# Tuning a nanobody against a bacterial heavy metal transport/detoxification protein

The target is a bacterial heavy metal transport/detoxification protein.

Target sequence: METTTLNIPNITCGHCVMTISRELGEIEGVARVQGDPEAKTITVDWAPPATLDGIRAVLKEINYPAA

Starting nanobody, numbered sequentially: QVQLVESGGGPVEAGGSLRLSCAASGRTLIIMSLAWFRQAPGKEREFLSVLNWYDGSTSIADSVKGRFTMSRDPAKITVYLQMNGLKPEDTAVYYCAASLWYTLELSRRPEDFDDWGQGTQVTVSS

Backbone model:
């Protein structure tokens, strides 16, 4: 189980965190997601088959690319 | 991070009803779910219900299904537990808990909840 925190500059509010959390949570291997709209960060607990590259790709697709 | 305050407990006669409230304050924008638990003397905390804060959907424990209902008031950042048909076996301290983690299936385990209220006593007399 890996825990990764990503900085996401396009986060502006709690609704952004909810949208990101739902999308990342649908990835097989992502166990749970937490966000901080003030820090503009997302923390993800994940394991294979999920990959960090896959997580970043989903974030880019939904217009919340990680820095 | 998140402060939770339960209210609405007290003595009630068997067959009666109570509505518990749990008001959230502090960093409430990071709440993902809110749950009710209870703990009777000498027993472990028992899951009762959980509510997804974003869509309002709820899940309730089989042991209280049909008698207990969870709901929310988003404007007050408050969740409720409506308890009907109360029995002496329902006597316990009732706790509200918040999880800051999104999961596809809402957790029912106490260790998965990050912030807890102080609890409110419900005492059901026969």
């Amino acid at each position: 189980m890996e825990t990764t925190t990503l900085n996401i500059p396009n986060i502006t509010c709690g609704h952004c965190v909810m949208t990101i959390s739902r999308e990342l949570g649908e990835i097989e291997g992502v166990a749970r997601v937490q966000g901080d709209p003030e820090a503009k960060t997302i923390t993800v607990d994940w394991a294979p088959p999920a990959t960090l590259d896959g997580i970043r790709a989903v974030l880019k697709e939904i217009n919340y690319p990680a820095a | 991070q998140v402060q939770l305050v339960e209210s609405g407990g007290g003595p009630v006669e068997a067959g009666g009803s109570l509505r518990l409230s749990c008001a959230a304050s502090g960093r409430t924008l990071i709440i993902m779910s809110l749950a009710w638990f209870r703990q009777a003397p000498g027993k472990e905390r028992e899951f009762l219900s959980v509510l997804n804060w974003y869509d309002g959907s709820t899940s309730i424990a089989d042991s209280v299904k049909g008698r207990f209902t969870m709901s929310r008031d988003p404007a007050k950042i408050t969740v409720y537990l409506q308890m009907n048909g109360l029995k002496p076996e329902d006597t316990a301290v009732y706790y509200c808990a918040a999880s800051l983690w999104y999961t596809l299936e809402l957790s029912r385990r106490p260790e998965d909840f990050d912030d807890w209220g102080q609890g409110t006593q419900v005492t059901v007399s026969s």

All structures and binding effects here are computed, not measured.

## 1. p.Thr103His

Thr103, in the nanobody's CDR3 loop, rests against the target's Arg32. Replacing it with histidine is predicted to be harmful, so the starting design remains the current lead. His103 still meets Arg32, and the contacts alone don't explain the loss.

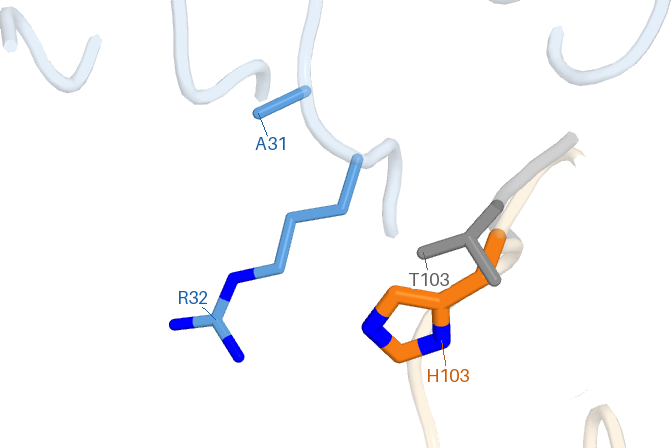
The p.Thr103His substitution beside target Ala31 and Arg32, with the old side chain gray, the new one orange and target residues blue. Dashes in these pictures mark polar contacts in a single prediction; a bond that most other predictions lack is treated as absent in the text.

## 2. p.Leu104Ser

Next door, Leu104 lies against Gly25 in a target helix. Serine here is predicted to be harmless, but brings no gain and is not kept. It has no stable contact with the target, which suggests that leucine's contact contributes little.

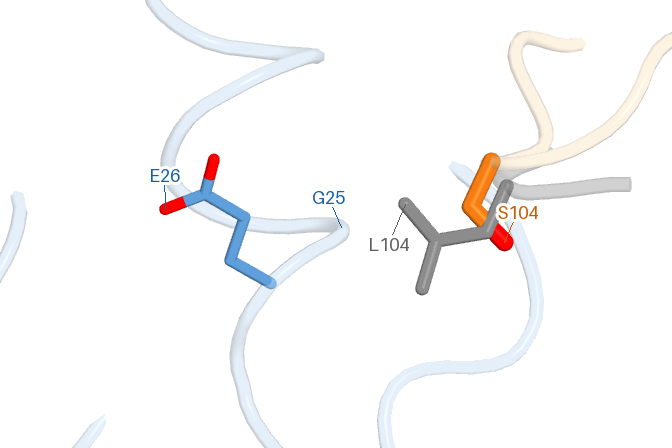
The p.Leu104Ser substitution near target Gly25 and Glu26.

## 3. p.Tyr102Arg

Tyr102 of CDR3 touches target Ser21, Arg22, Gly25 and Val33, and its backbone hydrogen-bonds to that of Val33. Arginine is predicted to destabilize the complex severely. This candidate cannot be placed reliably on the target. Losing the ring and bringing a positive charge near Arg22 are both plausible causes.

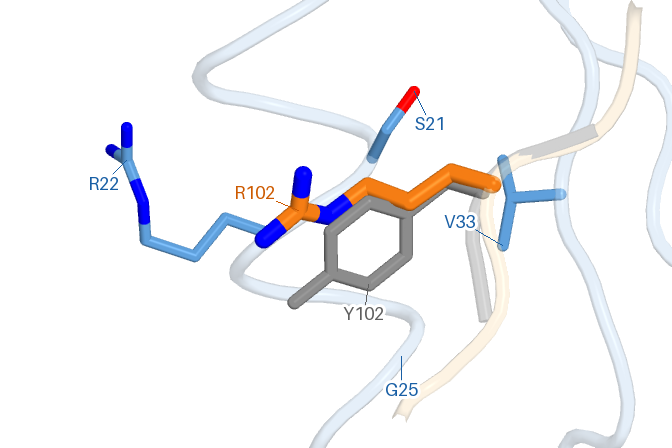
The p.Tyr102Arg substitution with target Ser21, Arg22, Gly25 and Val33.

## 4. p.Leu104Lys

Lysine now replaces Leu104, the residue lying against target Gly25. The substitution is predicted to be beneficial, and this candidate becomes the current lead. Lys104 forms a salt bridge with target Glu26. Since serine makes no real difference here, the gain probably comes from a long, positive side chain reaching that acid, rather than from removing leucine.

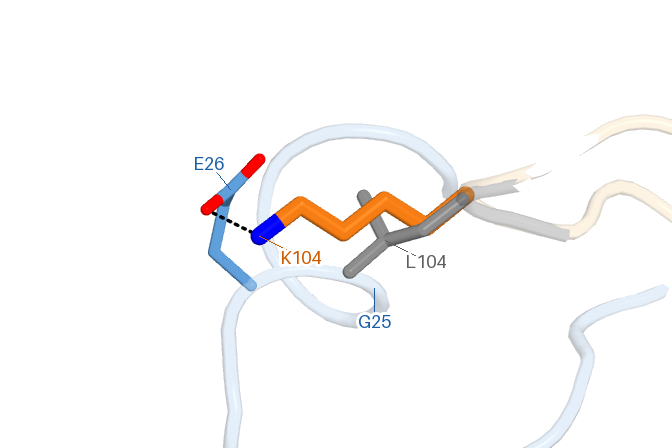
The p.Leu104Lys substitution near target Gly25 and Glu26.

## 5. p.Trp101Phe

Trp101 of CDR3 spreads across the target's strands, touching Arg32, Val33, Gln34, Thr43 and Asp45. Phenylalanine is predicted to be strongly deleterious. The smaller ring keeps only Arg32 and Gln34, so it probably covers too little surface. Binder Tyr102 also shifts its packing from target Val33 to Gly25, and binder Ile30 meets target Pro37.

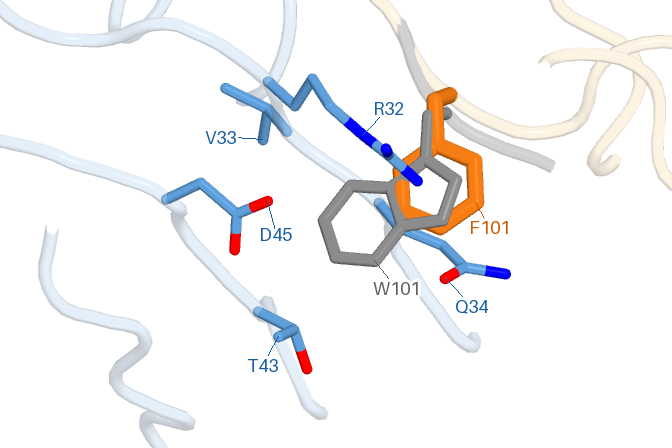
The p.Trp101Phe substitution with target Arg32, Val33, Gln34, Thr43 and Asp45.

## 6. p.Ile30Val

In CDR1, Ile30 only grazes target Gly35, Asp36 and Pro37. Trimming it to valine is predicted to be neutral, and the current lead stands. Val30 skims the same residues, so the missing methyl group seems to matter little.

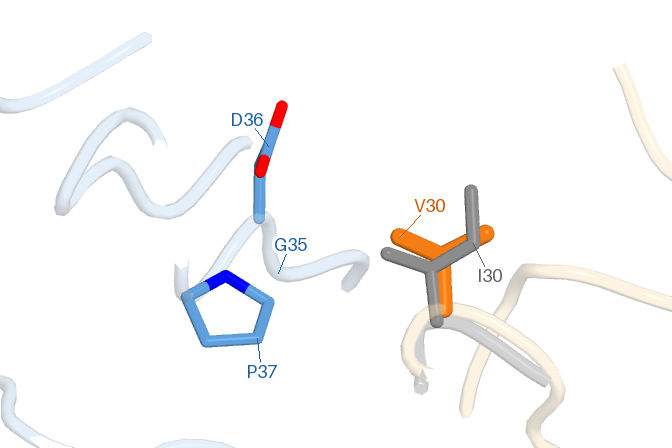
The p.Ile30Val substitution near target Gly35, Asp36 and Pro37.

## 7. p.Tyr102Met

In the current lead, Tyr102 nestles against target Met18, Ser21, Arg22 and Val33. A switch to methionine is predicted to be very harmful. The backbone hydrogen bond to Val33 survives, but packing shrinks to Ser21, and binder Lys104 loses its salt bridge. A flexible chain apparently cannot fill the space as a broad ring does.

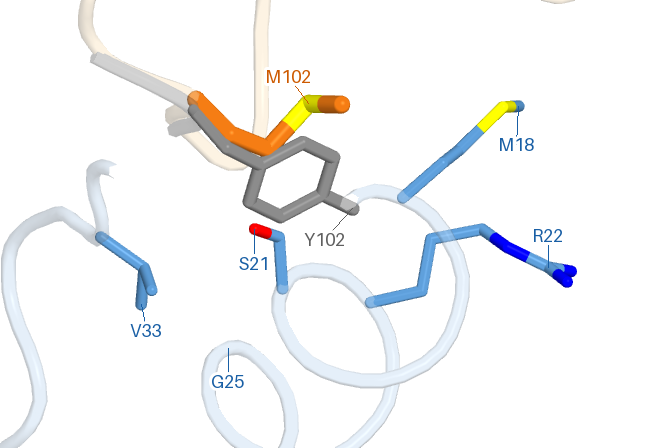
The p.Tyr102Met substitution with target Met18, Ser21, Arg22, Gly25 and Val33.

## 8. p.Tyr102Trp

This candidate puts tryptophan where Tyr102 meets target Met18, Ser21, Arg22 and Val33. The change is predicted to be harmless, though tyrosine stays in the current lead. Trp102 preserves those contacts and the backbone hydrogen bond, and adds target Gly25, suggesting that either large aromatic fits.

Elsewhere, binder Leu29 and Ile30 settle against target Glu38 and Asp36, respectively, while binder Lys104 loses its salt bridge. These shifts may offset one another.

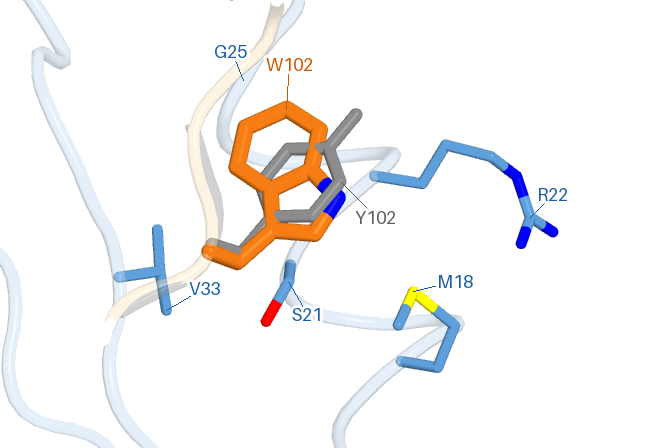
The p.Tyr102Trp substitution with target Met18, Ser21, Arg22, Gly25 and Val33.

## 9. p.Trp101Tyr

Tyrosine takes the place of Trp101, which spans target Arg32 to Gln34 along with Thr43 and Asp45. It is predicted to destabilize the complex greatly. Tyr101 touches Arg32 and Gln34 and hydrogen-bonds to the latter, while binder Tyr102 trades target Met18 for Gly25. The added bond seems a poor exchange for the reach of tryptophan's fused rings.

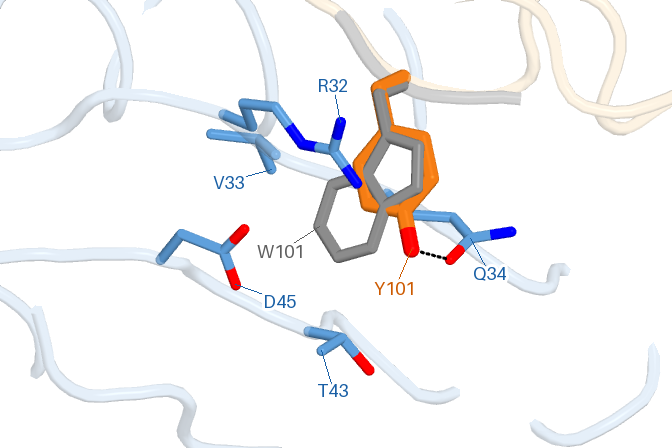
The p.Trp101Tyr substitution with target Arg32, Val33, Gln34, Thr43 and Asp45.

## 10. p.Asp55Asn

Asp55 of CDR2 makes a salt bridge with target Arg22. Its uncharged counterpart, asparagine, is predicted to leave stability about the same and is not adopted. Asn55 has no lasting target contact. The bridge may be worth little, as often happens when water competes for surface charges.

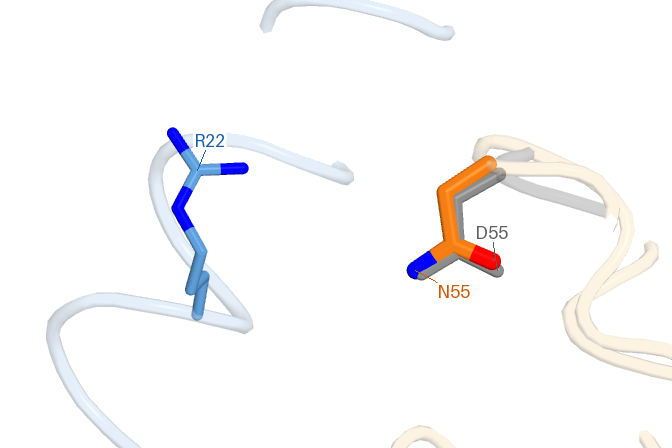
The p.Asp55Asn substitution near target Arg22.

## 11. p.Met32Phe

The binder's Met32, in CDR1, lightly brushes target Val17, Met18, Ser21 and Gly35. Phenylalanine is predicted to be neutral, so methionine stays. The ring sits more firmly against Met18 and Ser21, a reminder that closer packing need not improve predicted binding.

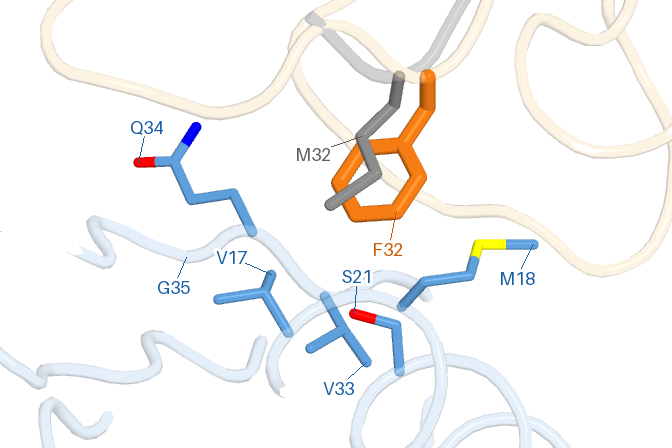
The p.Met32Phe substitution with target Val17, Met18, Ser21 and Val33 to Gly35.

## 12. p.Tyr102Ser

Serine removes the ring that Tyr102 sets against target Met18, Ser21, Arg22 and Val33. The effect is predicted to be highly deleterious. Only the backbone hydrogen bond to Val33 remains. As with methionine, that bond appears insufficient without aromatic packing around it.

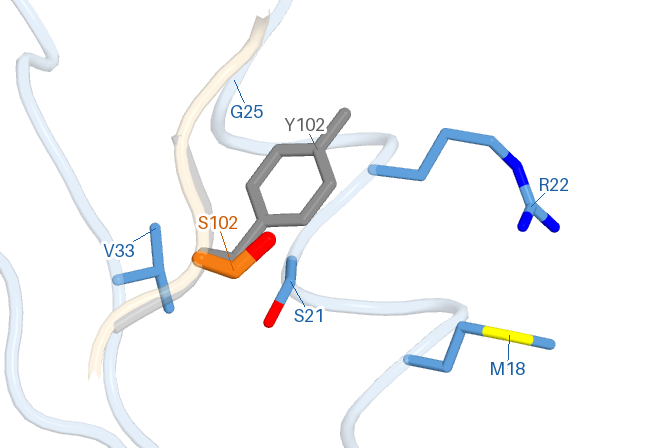
The p.Tyr102Ser substitution with target Met18, Ser21, Arg22, Gly25 and Val33.

## 13. p.Thr103Asp

Aspartate brings a negative charge to the spot where Thr103 leans on target Arg32. This is predicted to be very harmful. No salt bridge forms: Asp103 loses Arg32 and only skims target Ala31. Taken with histidine, the result suggests that a compact, uncharged side chain suits this position.

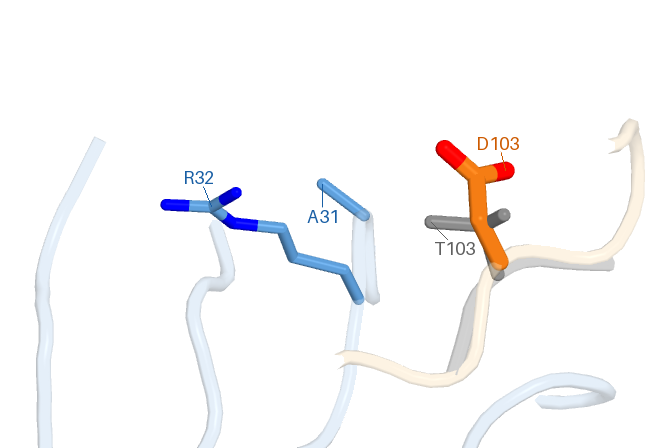
The p.Thr103Asp substitution beside target Ala31 and Arg32.

## 14. p.Trp101Glu

Here glutamate replaces Trp101 on the target patch that includes Arg32 and Asp45. The substitution is predicted to destabilize the complex sharply. No dependable bound arrangement emerges, so there are no contacts to read, but the loss of the broad ring system is a likely cause.

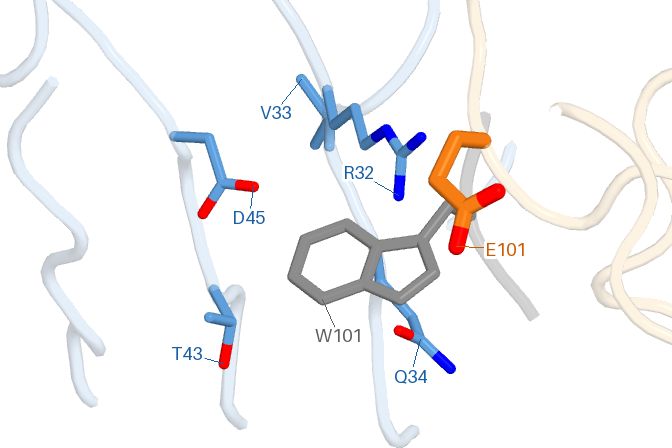
The p.Trp101Glu substitution with target Arg32, Val33, Gln34, Thr43 and Asp45.

## 15. p.Asn52Ser

Asn52 of CDR2 makes only glancing contact with target Met18. Shortening it to serine is predicted to be harmless, and the current lead is unchanged. Ser52 has no steady partner, and binder Tyr102 slips off Met18. Position 52 looks peripheral.

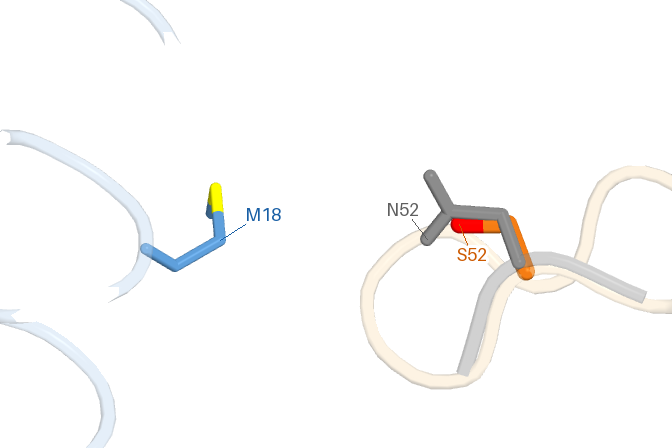
The p.Asn52Ser substitution near target Met18.

## 16. p.Leu29Asp

Leu29 of CDR1 just reaches Pro37 in a target loop. Aspartate here is predicted to be helpful, and it joins Lys104 in the current lead. Asp29 sits close to target Asp36 and Glu38, where like charges should repel, so its own contacts don't explain the gain. Binder Tyr54 newly meets target His15, which hints at an indirect effect.

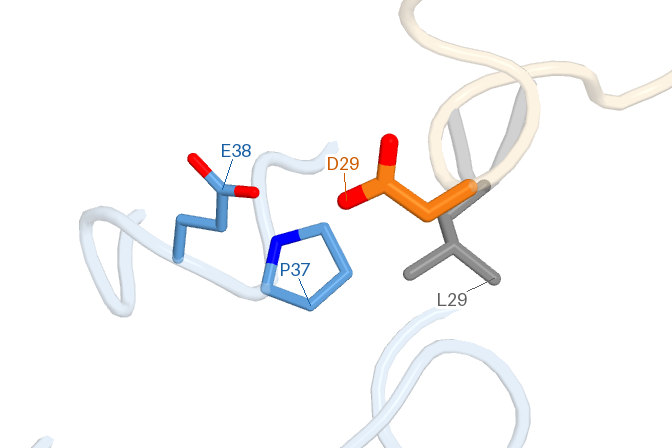
The p.Leu29Asp substitution near target Pro37 and Glu38.

## 17. p.Asn52Ser

With Asp29 in the binder, serine again replaces Asn52, which still grazes target Met18. Once more it is predicted to be neutral and is not kept. Ser52 finds no stable contact. Binder Tyr54 moves from target Gly14 and His15 to Arg22, and binder Asp55 loses its salt bridge. CDR2 seems able to rearrange its contacts at little cost.

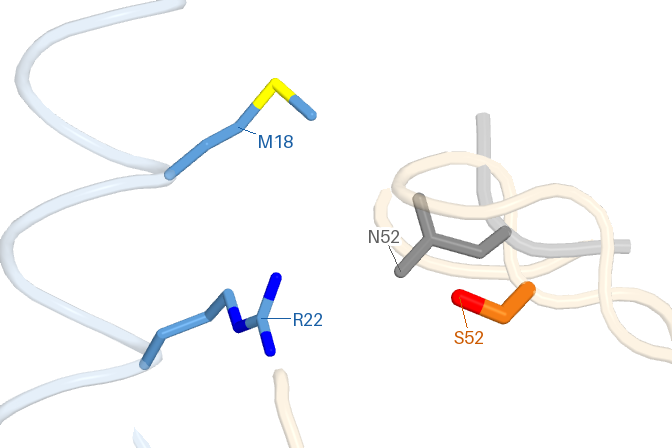
The p.Asn52Ser substitution near target Met18 and Arg22.

## 18. p.Trp101Ser

Trp101, lying over target Arg32, Val33, Gln34, Thr43 and Asp45, becomes serine. This is predicted to be strongly deleterious. Ser101 touches Arg32 and hydrogen-bonds to Gln34, but probably leaves too much of the patch uncovered.

Shifts elsewhere do not compensate. Binder Arg27 and Ile30 meet target Pro37, binder Tyr54 trades target Gly14 for Arg22, and binder Asp29 is no longer close to the target's acids.

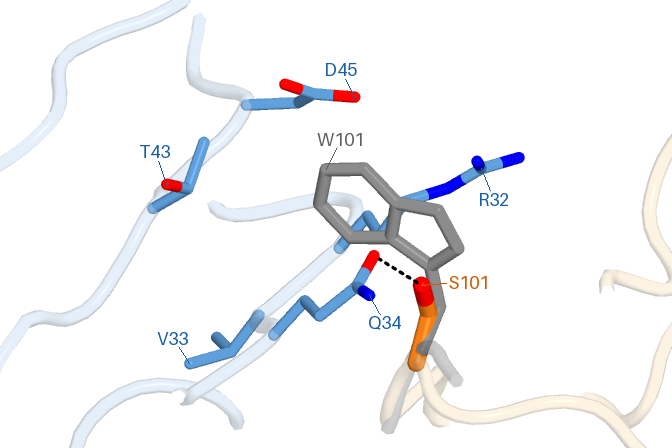
The p.Trp101Ser substitution with target Arg32, Val33, Gln34, Thr43 and Asp45.

## What this target wants from a binder

The best design carries p.Leu104Lys and p.Leu29Asp. Together they are predicted to stabilize the complex greatly relative to the start, with moderate confidence in the modelled interface.

Final nanobody: QVQLVESGGGPVEAGGSLRLSCAASGRTDIIMSLAWFRQAPGKEREFLSVLNWYDGSTSIADSVKGRFTMSRDPAKITVYLQMNGLKPEDTAVYYCAASLWYTKELSRRPEDFDDWGQGTQVTVSS

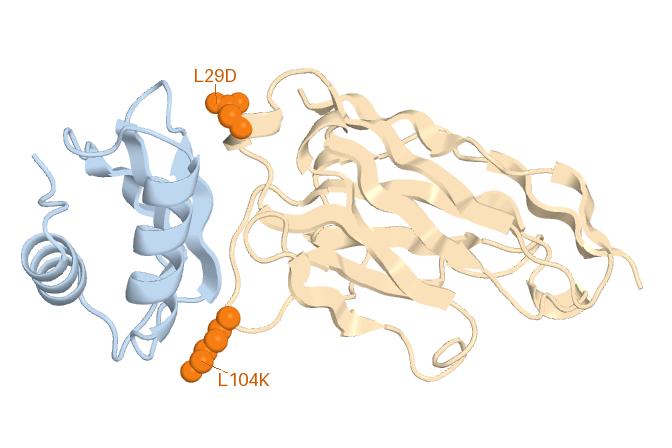
The final complex, with the target pale blue, the binder pale orange and the side chains that differ from the start as orange spheres.

The predictions favor an interface carried by neighboring aromatics in CDR3. Binder position 101 needs tryptophan, the only residue tried that reaches from target Arg32 and Gln34 across to Thr43 and Asp45. Position 102 needs a large ring, tyrosine or tryptophan, against the target helix, with its backbone bonded to target Val33. Beside them, threonine is preferred at 103, and lysine at 104, where it can pair with target Glu26.

Aspartate is favored at binder position 29, for reasons that remain unclear. Positions 30, 32, 52 and 55 tolerate the substitutions tried without gaining from them.

The predictions argue against smaller side chains at binder position 101, even aromatic ones, against non-aromatic residues at 102, and against histidine or aspartate at 103. At 101 and 103, a nearby target arginine is not reason enough to introduce an acid.